Fitting a nanobody to a greasy patch on a fibrillin-domain protein

A surface rich in aromatic rings and leucines poses an awkward chemical problem. Almost any oily side chain can touch it, but a binder has to match its shape and also accommodate the polar groups scattered alongside. The site here is such a surface, on a plastid lipid-associated protein/fibrillin conserved domain-containing protein from Fistulifera solaris.

The target sequence, which may be a single domain of that protein: MPSRKSVAFLLVWSFISTSCQAFNVLQRVSPKAPLKQQLLQLCRQKPERATIESYVDQLAPLSPVQATAASPLLQKKWKLQYTTEKEINLFIDQGWSPPGSIYQIIDGNRLENCIPFVNGGSLGVQGTLSIPDRAGQRTNFVFSEATLDLGRWGSYRIPPVGQGWFDTLYLDRDLRIDINSRNDLLICTAER

The starting binder, a 125-residue nanobody: EVQLLESGGGLVQPGGSLRLSCAASGRTFSRLAIGWFRQAPGKGREFVATIFVPFDATYYGDSVKGRFTISRDNSKNTAYLQMNSLRAEDTAVYYCAALATVEDDSGNYPLLAYWGQGTQVTVSS

Residues are numbered sequentially along each chain, with no antibody numbering scheme. All structures and binding outcomes here are computed, and none has been checked by experiment.

At the start, the binder's CDR1 and CDR2 loops cover a hydrophobic patch that includes target F91, W96, F117, L148 and L150. Framework and loop residues surround target W153, while CDR3 reaches target Q94, G95, V118 and N119. Each step makes changes, chosen by a script, to the best design so far, called the parent. Because the changes come in pairs, explanations are inferences.

1. Would L to I at position 32, with Y to S at position 109, improve on the parent? Prediction: no, a setback. In CDR1, binder I32 meets target F91, W96 and F117 just as leucine does. In CDR3, position 109 goes from grazing target G95 to grazing V118. Binder F47 loses target W153 and binder T101 loses G95, although binder L99 gains target L150. The contacts do not show which change is responsible.

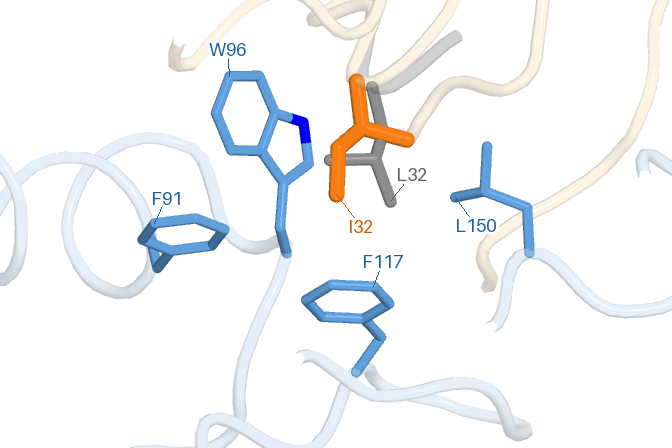
L to I at position 32, with the old side chain in gray, the new one in orange and target F91, W96, F117 and L150 in blue. Only one of the repeated predictions is pictured each time, with dashes for its possible hydrogen bonds; some don't hold up in repeat predictions, and the text doesn't count them.

2. Do I to Y at position 34 and F to I at position 52 hurt binding? Prediction: yes, badly. Binder F52, in CDR2, lies against target F91, F117, L148 and L150, but isoleucine reaches only L148. CDR1 position 34 merely brushes target W153 either way. Losing the broad ring that spans the patch is the likelier cause.

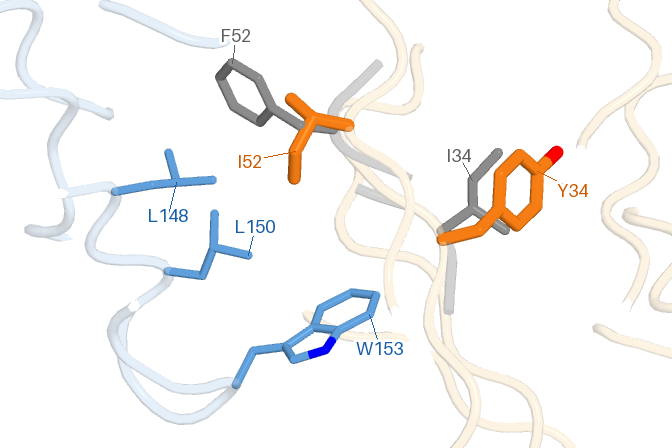
F to I at position 52 and I to Y at position 34 near target L148, L150 and W153, with the old binder laid onto the new pose.

3. Do F to M at position 52 and P to L at position 54 weaken or strengthen binding? Prediction: they weaken it greatly. No reliable bound structure emerges. The pair removes both the binder's ring at 52 and the proline resting on target F91 and W96, so CDR2 may lose rigidity along with fit.

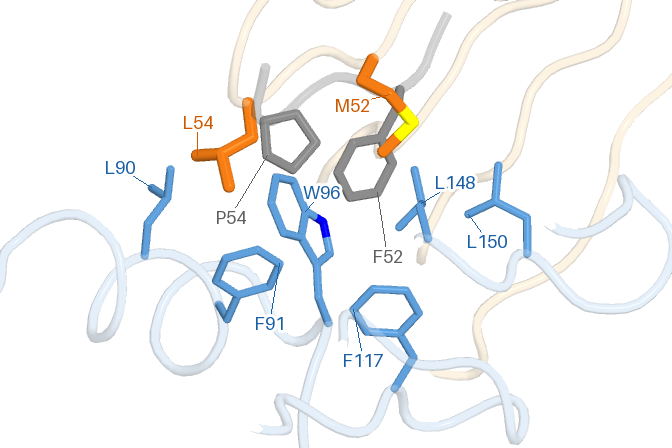
F to M at position 52 and P to L at position 54, with target F91, W96, F117, L148 and L150.

4. Is a variant with F to L at position 52 and L to V at position 99 a better choice than the parent? Prediction: no, a large setback. Its placement on the target is uncertain. Valine shortens a CDR3 side chain that touches target W153, and leucine is another nonaromatic substitute for binder F52. Greasiness alone seems insufficient at 52.

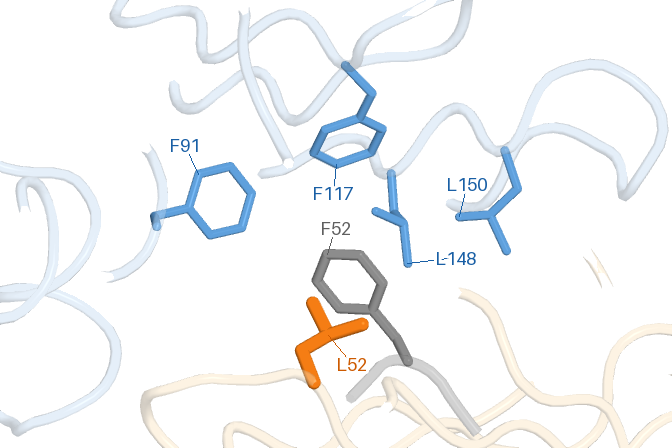
F to L at position 52, with target F91, F117, L148 and L150.

5. Does binding suffer with F to M at position 55 and T to L at position 101? Prediction: yes, severely. Binder F55, in CDR2, covers target L123 and I158, whereas methionine only skims L123. In CDR3, leucine touches target G95 and W96 but lacks the hydroxyl of threonine, and the hydrogen bond to the target's Q94 backbone disappears. The binder also shifts on the surface.

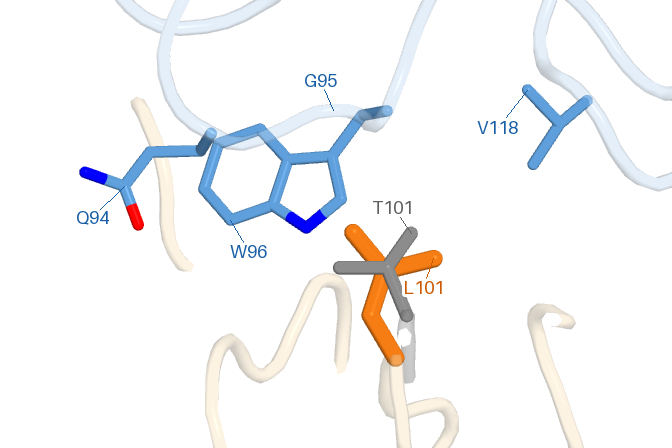
T to L at position 101, with target Q94, G95, W96 and V118.

6. Is binding weaker or stronger with A to K at position 33 and F to Y at position 55? Prediction: much weaker. The variant has no dependable binding pose. Lysine brings a charge to a CDR1 position beside target W153, and tyrosine brings a hydroxyl toward target L123 and I158. Either could be costly to bury.

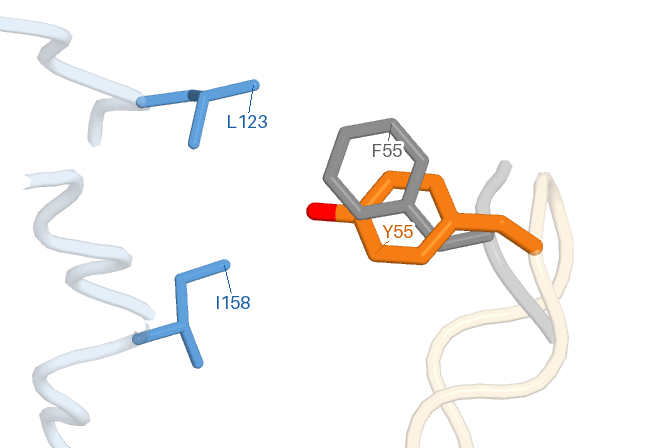
F to Y at position 55 near target L123 and I158, with the variant laid onto the parent's pose.

7. Would L to Y at position 111, with A to D at position 113, improve on the parent? Prediction: yes, an improvement. In CDR3, binder Y111 keeps leucine's contacts with target V118 and N119. Binder A113 has no steady partner, but aspartate forms a salt bridge with target R152. That charge pairing is a plausible source of the gain, though tyrosine may contribute. This variant becomes the parent.

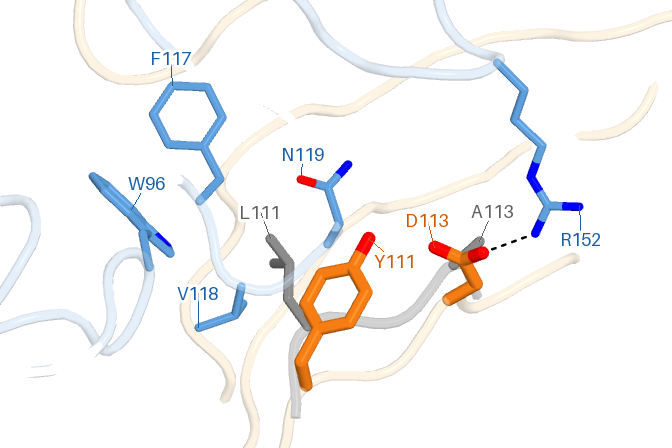
L to Y at position 111 and A to D at position 113, with target V118, N119 and R152.

8. Do P to L at position 54 and Y to R at position 111 hurt binding? Prediction: yes, they hurt it. Binder L54 keeps target F91 but lets go of W96, and binder R111 settles on nothing where tyrosine covers target V118 and N119. Binder F52 also loses target F117. New contacts elsewhere apparently fail to compensate.

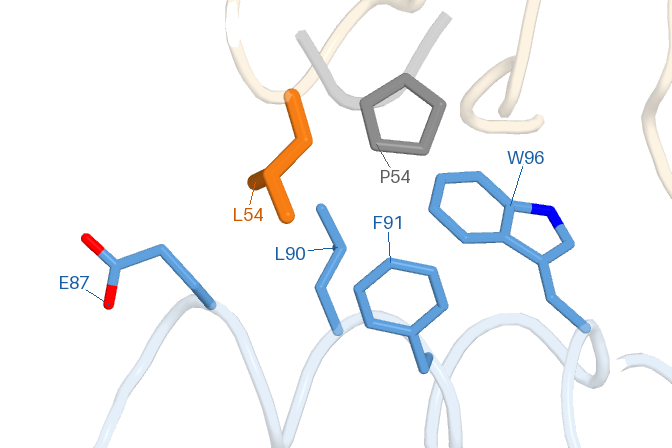
P to L at position 54, with target E87, L90, F91 and W96.

9. Do S to I at position 30 and A to G at position 97 weaken or strengthen binding? Prediction: they weaken it. In this parent's CDR1, S30 hydrogen-bonds to target Q94 and W96. Isoleucine only leans on W96, though binder R31 picks up a backbone bond to it. In CDR3, glycine removes the methyl group resting on target W153. Both changes give up a close fit.

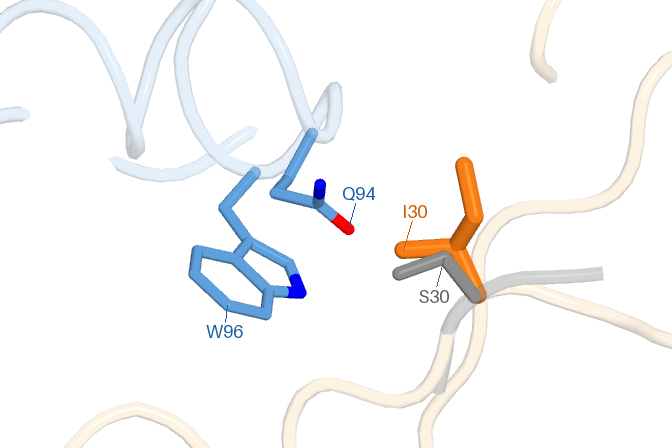
S to I at position 30, with target Q94 and W96.

10. Should a variant with L to F at position 32 and G to Y at position 35 replace the parent? Prediction: no, a large setback. No trustworthy complex is found. Binder L32 already sits against target W96 and F117, and binder G35 lies just within reach of target W153. Two added rings may overcrowd CDR1.

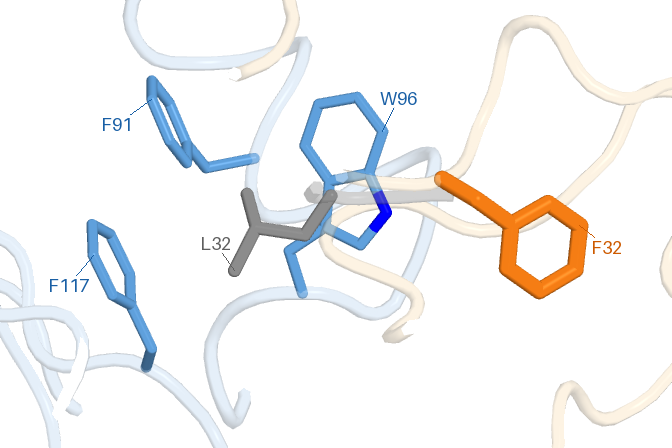
L to F at position 32 near target F91, W96 and F117, with the variant laid onto the parent's pose.

11. Does binding suffer with P to L at position 54 and L to N at position 99? Prediction: yes, severely. Binder L54 again loses target W96, this time touching L90 and F91. Binder N99 stays on target W153 and adds a hydrogen bond to N119, but binder S30 loses its backbone bond to target W96 and binder F55 leaves target L123. Disruption around CDR2 may outweigh the new bond.

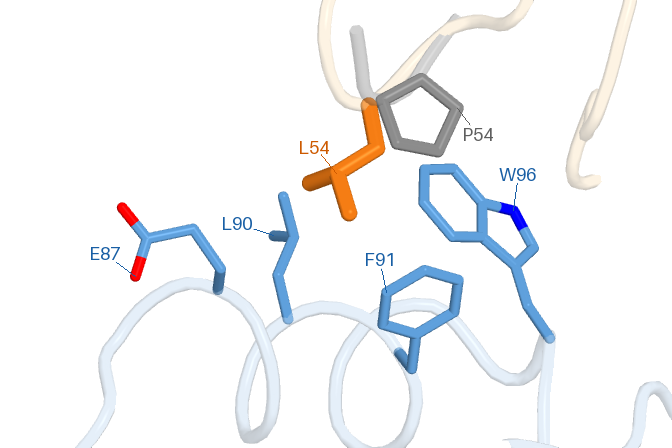
P to L at position 54, with target E87, L90, F91 and W96.

12. Is binding weaker or stronger with P to W at position 54 and D to W at position 113? Prediction: much weaker. The binder cannot be placed with confidence. One tryptophan replaces the compact proline against target F91 and W96, where it may not fit. The other removes the charge that pairs with target R152.

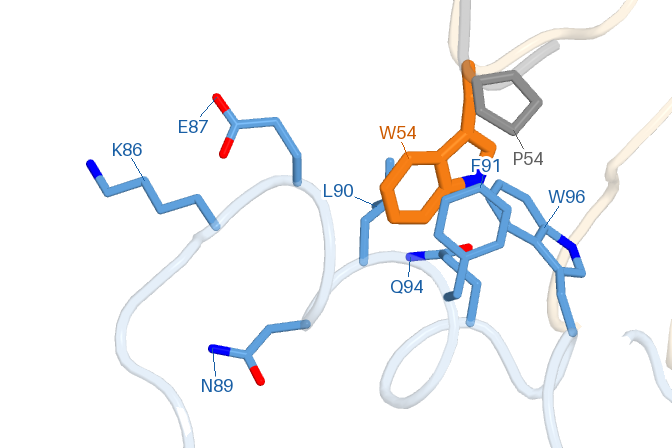
P to W at position 54 near target L90, F91, Q94 and W96, with the variant laid onto the parent's pose.

13. Would A to W at position 33, with A to F at position 97, improve on the parent? Prediction: no, a large setback. Again there is no convincing bound structure. Both binder alanines touch target W153, and large rings at both positions probably take up the space it needs.

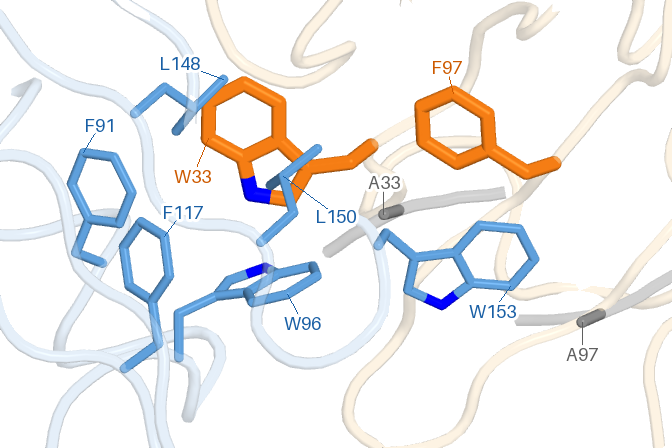
A to W at position 33 and A to F at position 97, with target F117, L148, L150 and W153.

14. Do A to L at position 33 and L to D at position 99 hurt binding? Prediction: no, they help. Binder L33 keeps target W153 and extends to L150, adding moderate bulk without charge. Binder D99 stays against target W153, hydrogen-bonds to it and to N119, and forms a salt bridge with R152. Asparagine in step 11 also reaches N119 but cannot pair charges. The partner changes differ, however, so aspartate cannot take sole credit. This variant becomes the parent.

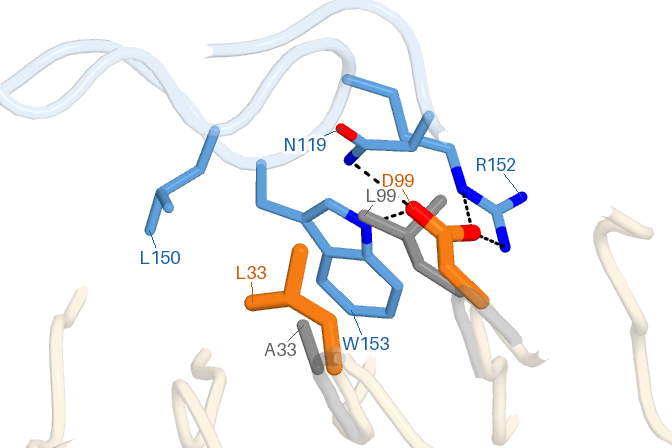
L to D at position 99 and A to L at position 33 near target N119, L150, R152 and W153, with the old binder laid onto the new pose.

15. Do A to T at position 97 and V to Y at position 102 weaken or strengthen binding? Prediction: they strengthen it. Binder T97 still touches target W153 and now also rests against R152 and hydrogen-bonds to it. CDR3 position 102 has no steady target contact before or after, making threonine the likelier contributor. The gain comes even though binder D113 loses its salt bridge to target R152. Both changes carry into the new parent.

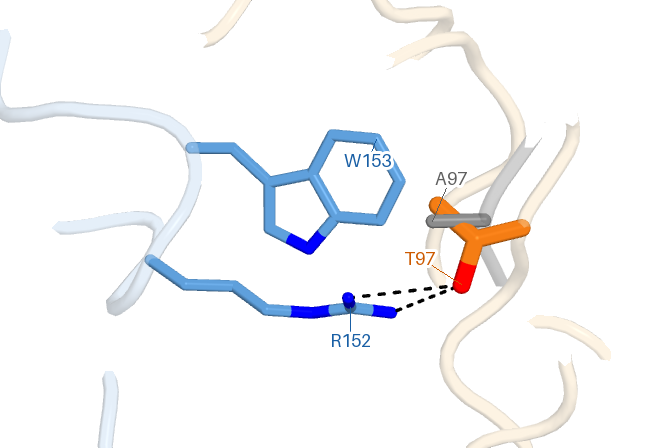
A to T at position 97, with target R152 and W153.

16. Is a variant with S to L at position 30 and D to K at position 99 a better choice than the parent? Prediction: no, a setback. Binder L30 touches target Q94 but gives up serine's hydrogen bonds. Binder K99 retains only a contact with target N119, losing aspartate's hydrogen bonds and salt bridge, and binder T97 loses its bond to target R152. A positive charge probably sits poorly near that arginine.

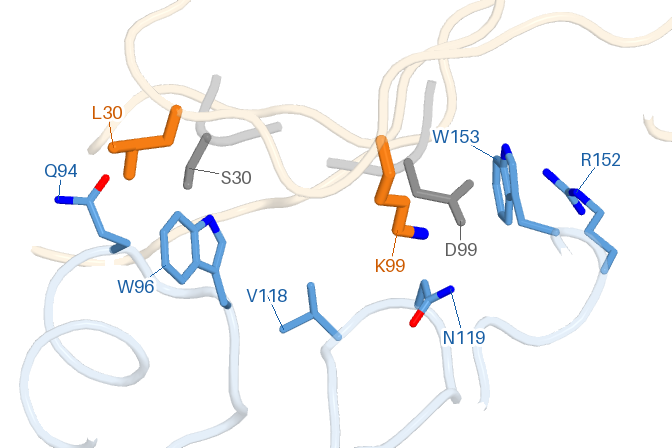
D to K at position 99 and S to L at position 30, with target Q94, W96, N119, R152 and W153.

17. Do F to Y at position 52 and T to G at position 101 hurt binding? Prediction: yes, they hurt it. Binder Y52 holds target F117, L148 and L150 but loses F91, and glycine abandons threonine's contact with target G95. Keeping a ring may explain why this costs less than the other steps that alter position 52.

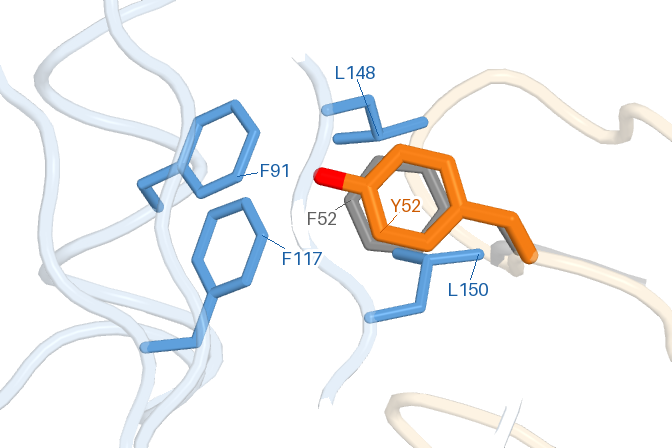
F to Y at position 52, with target F91, F117, L148 and L150.

The best design is the one from step 15, carrying L33, T97, D99, Y102, Y111 and D113. Its modelled interface is confident, and it is predicted to bind far better than the starting nanobody.

The final sequence: EVQLLESGGGLVQPGGSLRLSCAASGRTFSRLLIGWFRQAPGKGREFVATIFVPFDATYYGDSVKGRFTISRDNSKNTAYLQMNSLRAEDTAVYYCTADATYEDDSGNYPYLDYWGQGTQVTVSS

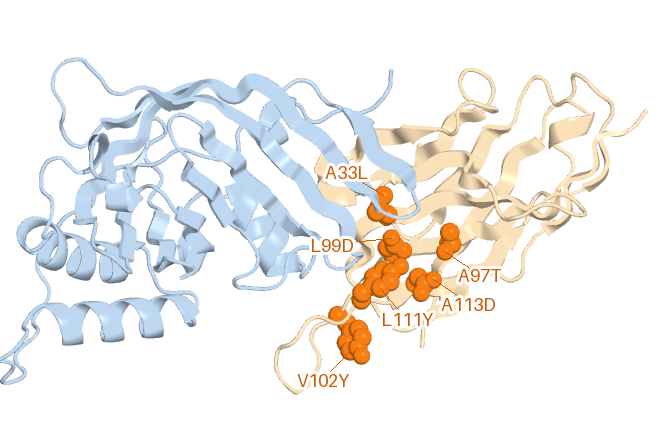
The final complex, with the target in pale blue, the binder in pale orange and the side chains that differ from the start as orange spheres.

So what does this target want? On the patch formed by target F91, W96, F117, L148 and L150, the predictions favor the binder's original L32, F52, P54 and F55, with phenylalanine spanning the center and a compact proline beside it. Around target W153, they favor binder F37, F47 and T50 joined by a medium-sized hydrophobic residue, L33. Binder Y59 and Y111 cover target Y156 and V118, respectively.

At the edges, the predictions favor short polar side chains: binder S30 for target Q94 and W96, T101 beside target G95, T97 for target R152, and the negatively charged D99 among target N119, R152 and W153. Binder Y102 and D113 make no steady target contact in the final model, so their value is uncertain.

With the caveat that no change is tested alone, the predictions argue against replacing binder F52 or P54, crowding positions 32, 33, 35 and 97 with rings, putting positive charges at 33, 99 or 111, and trading the hydroxyls at 30 and 101 for oily side chains.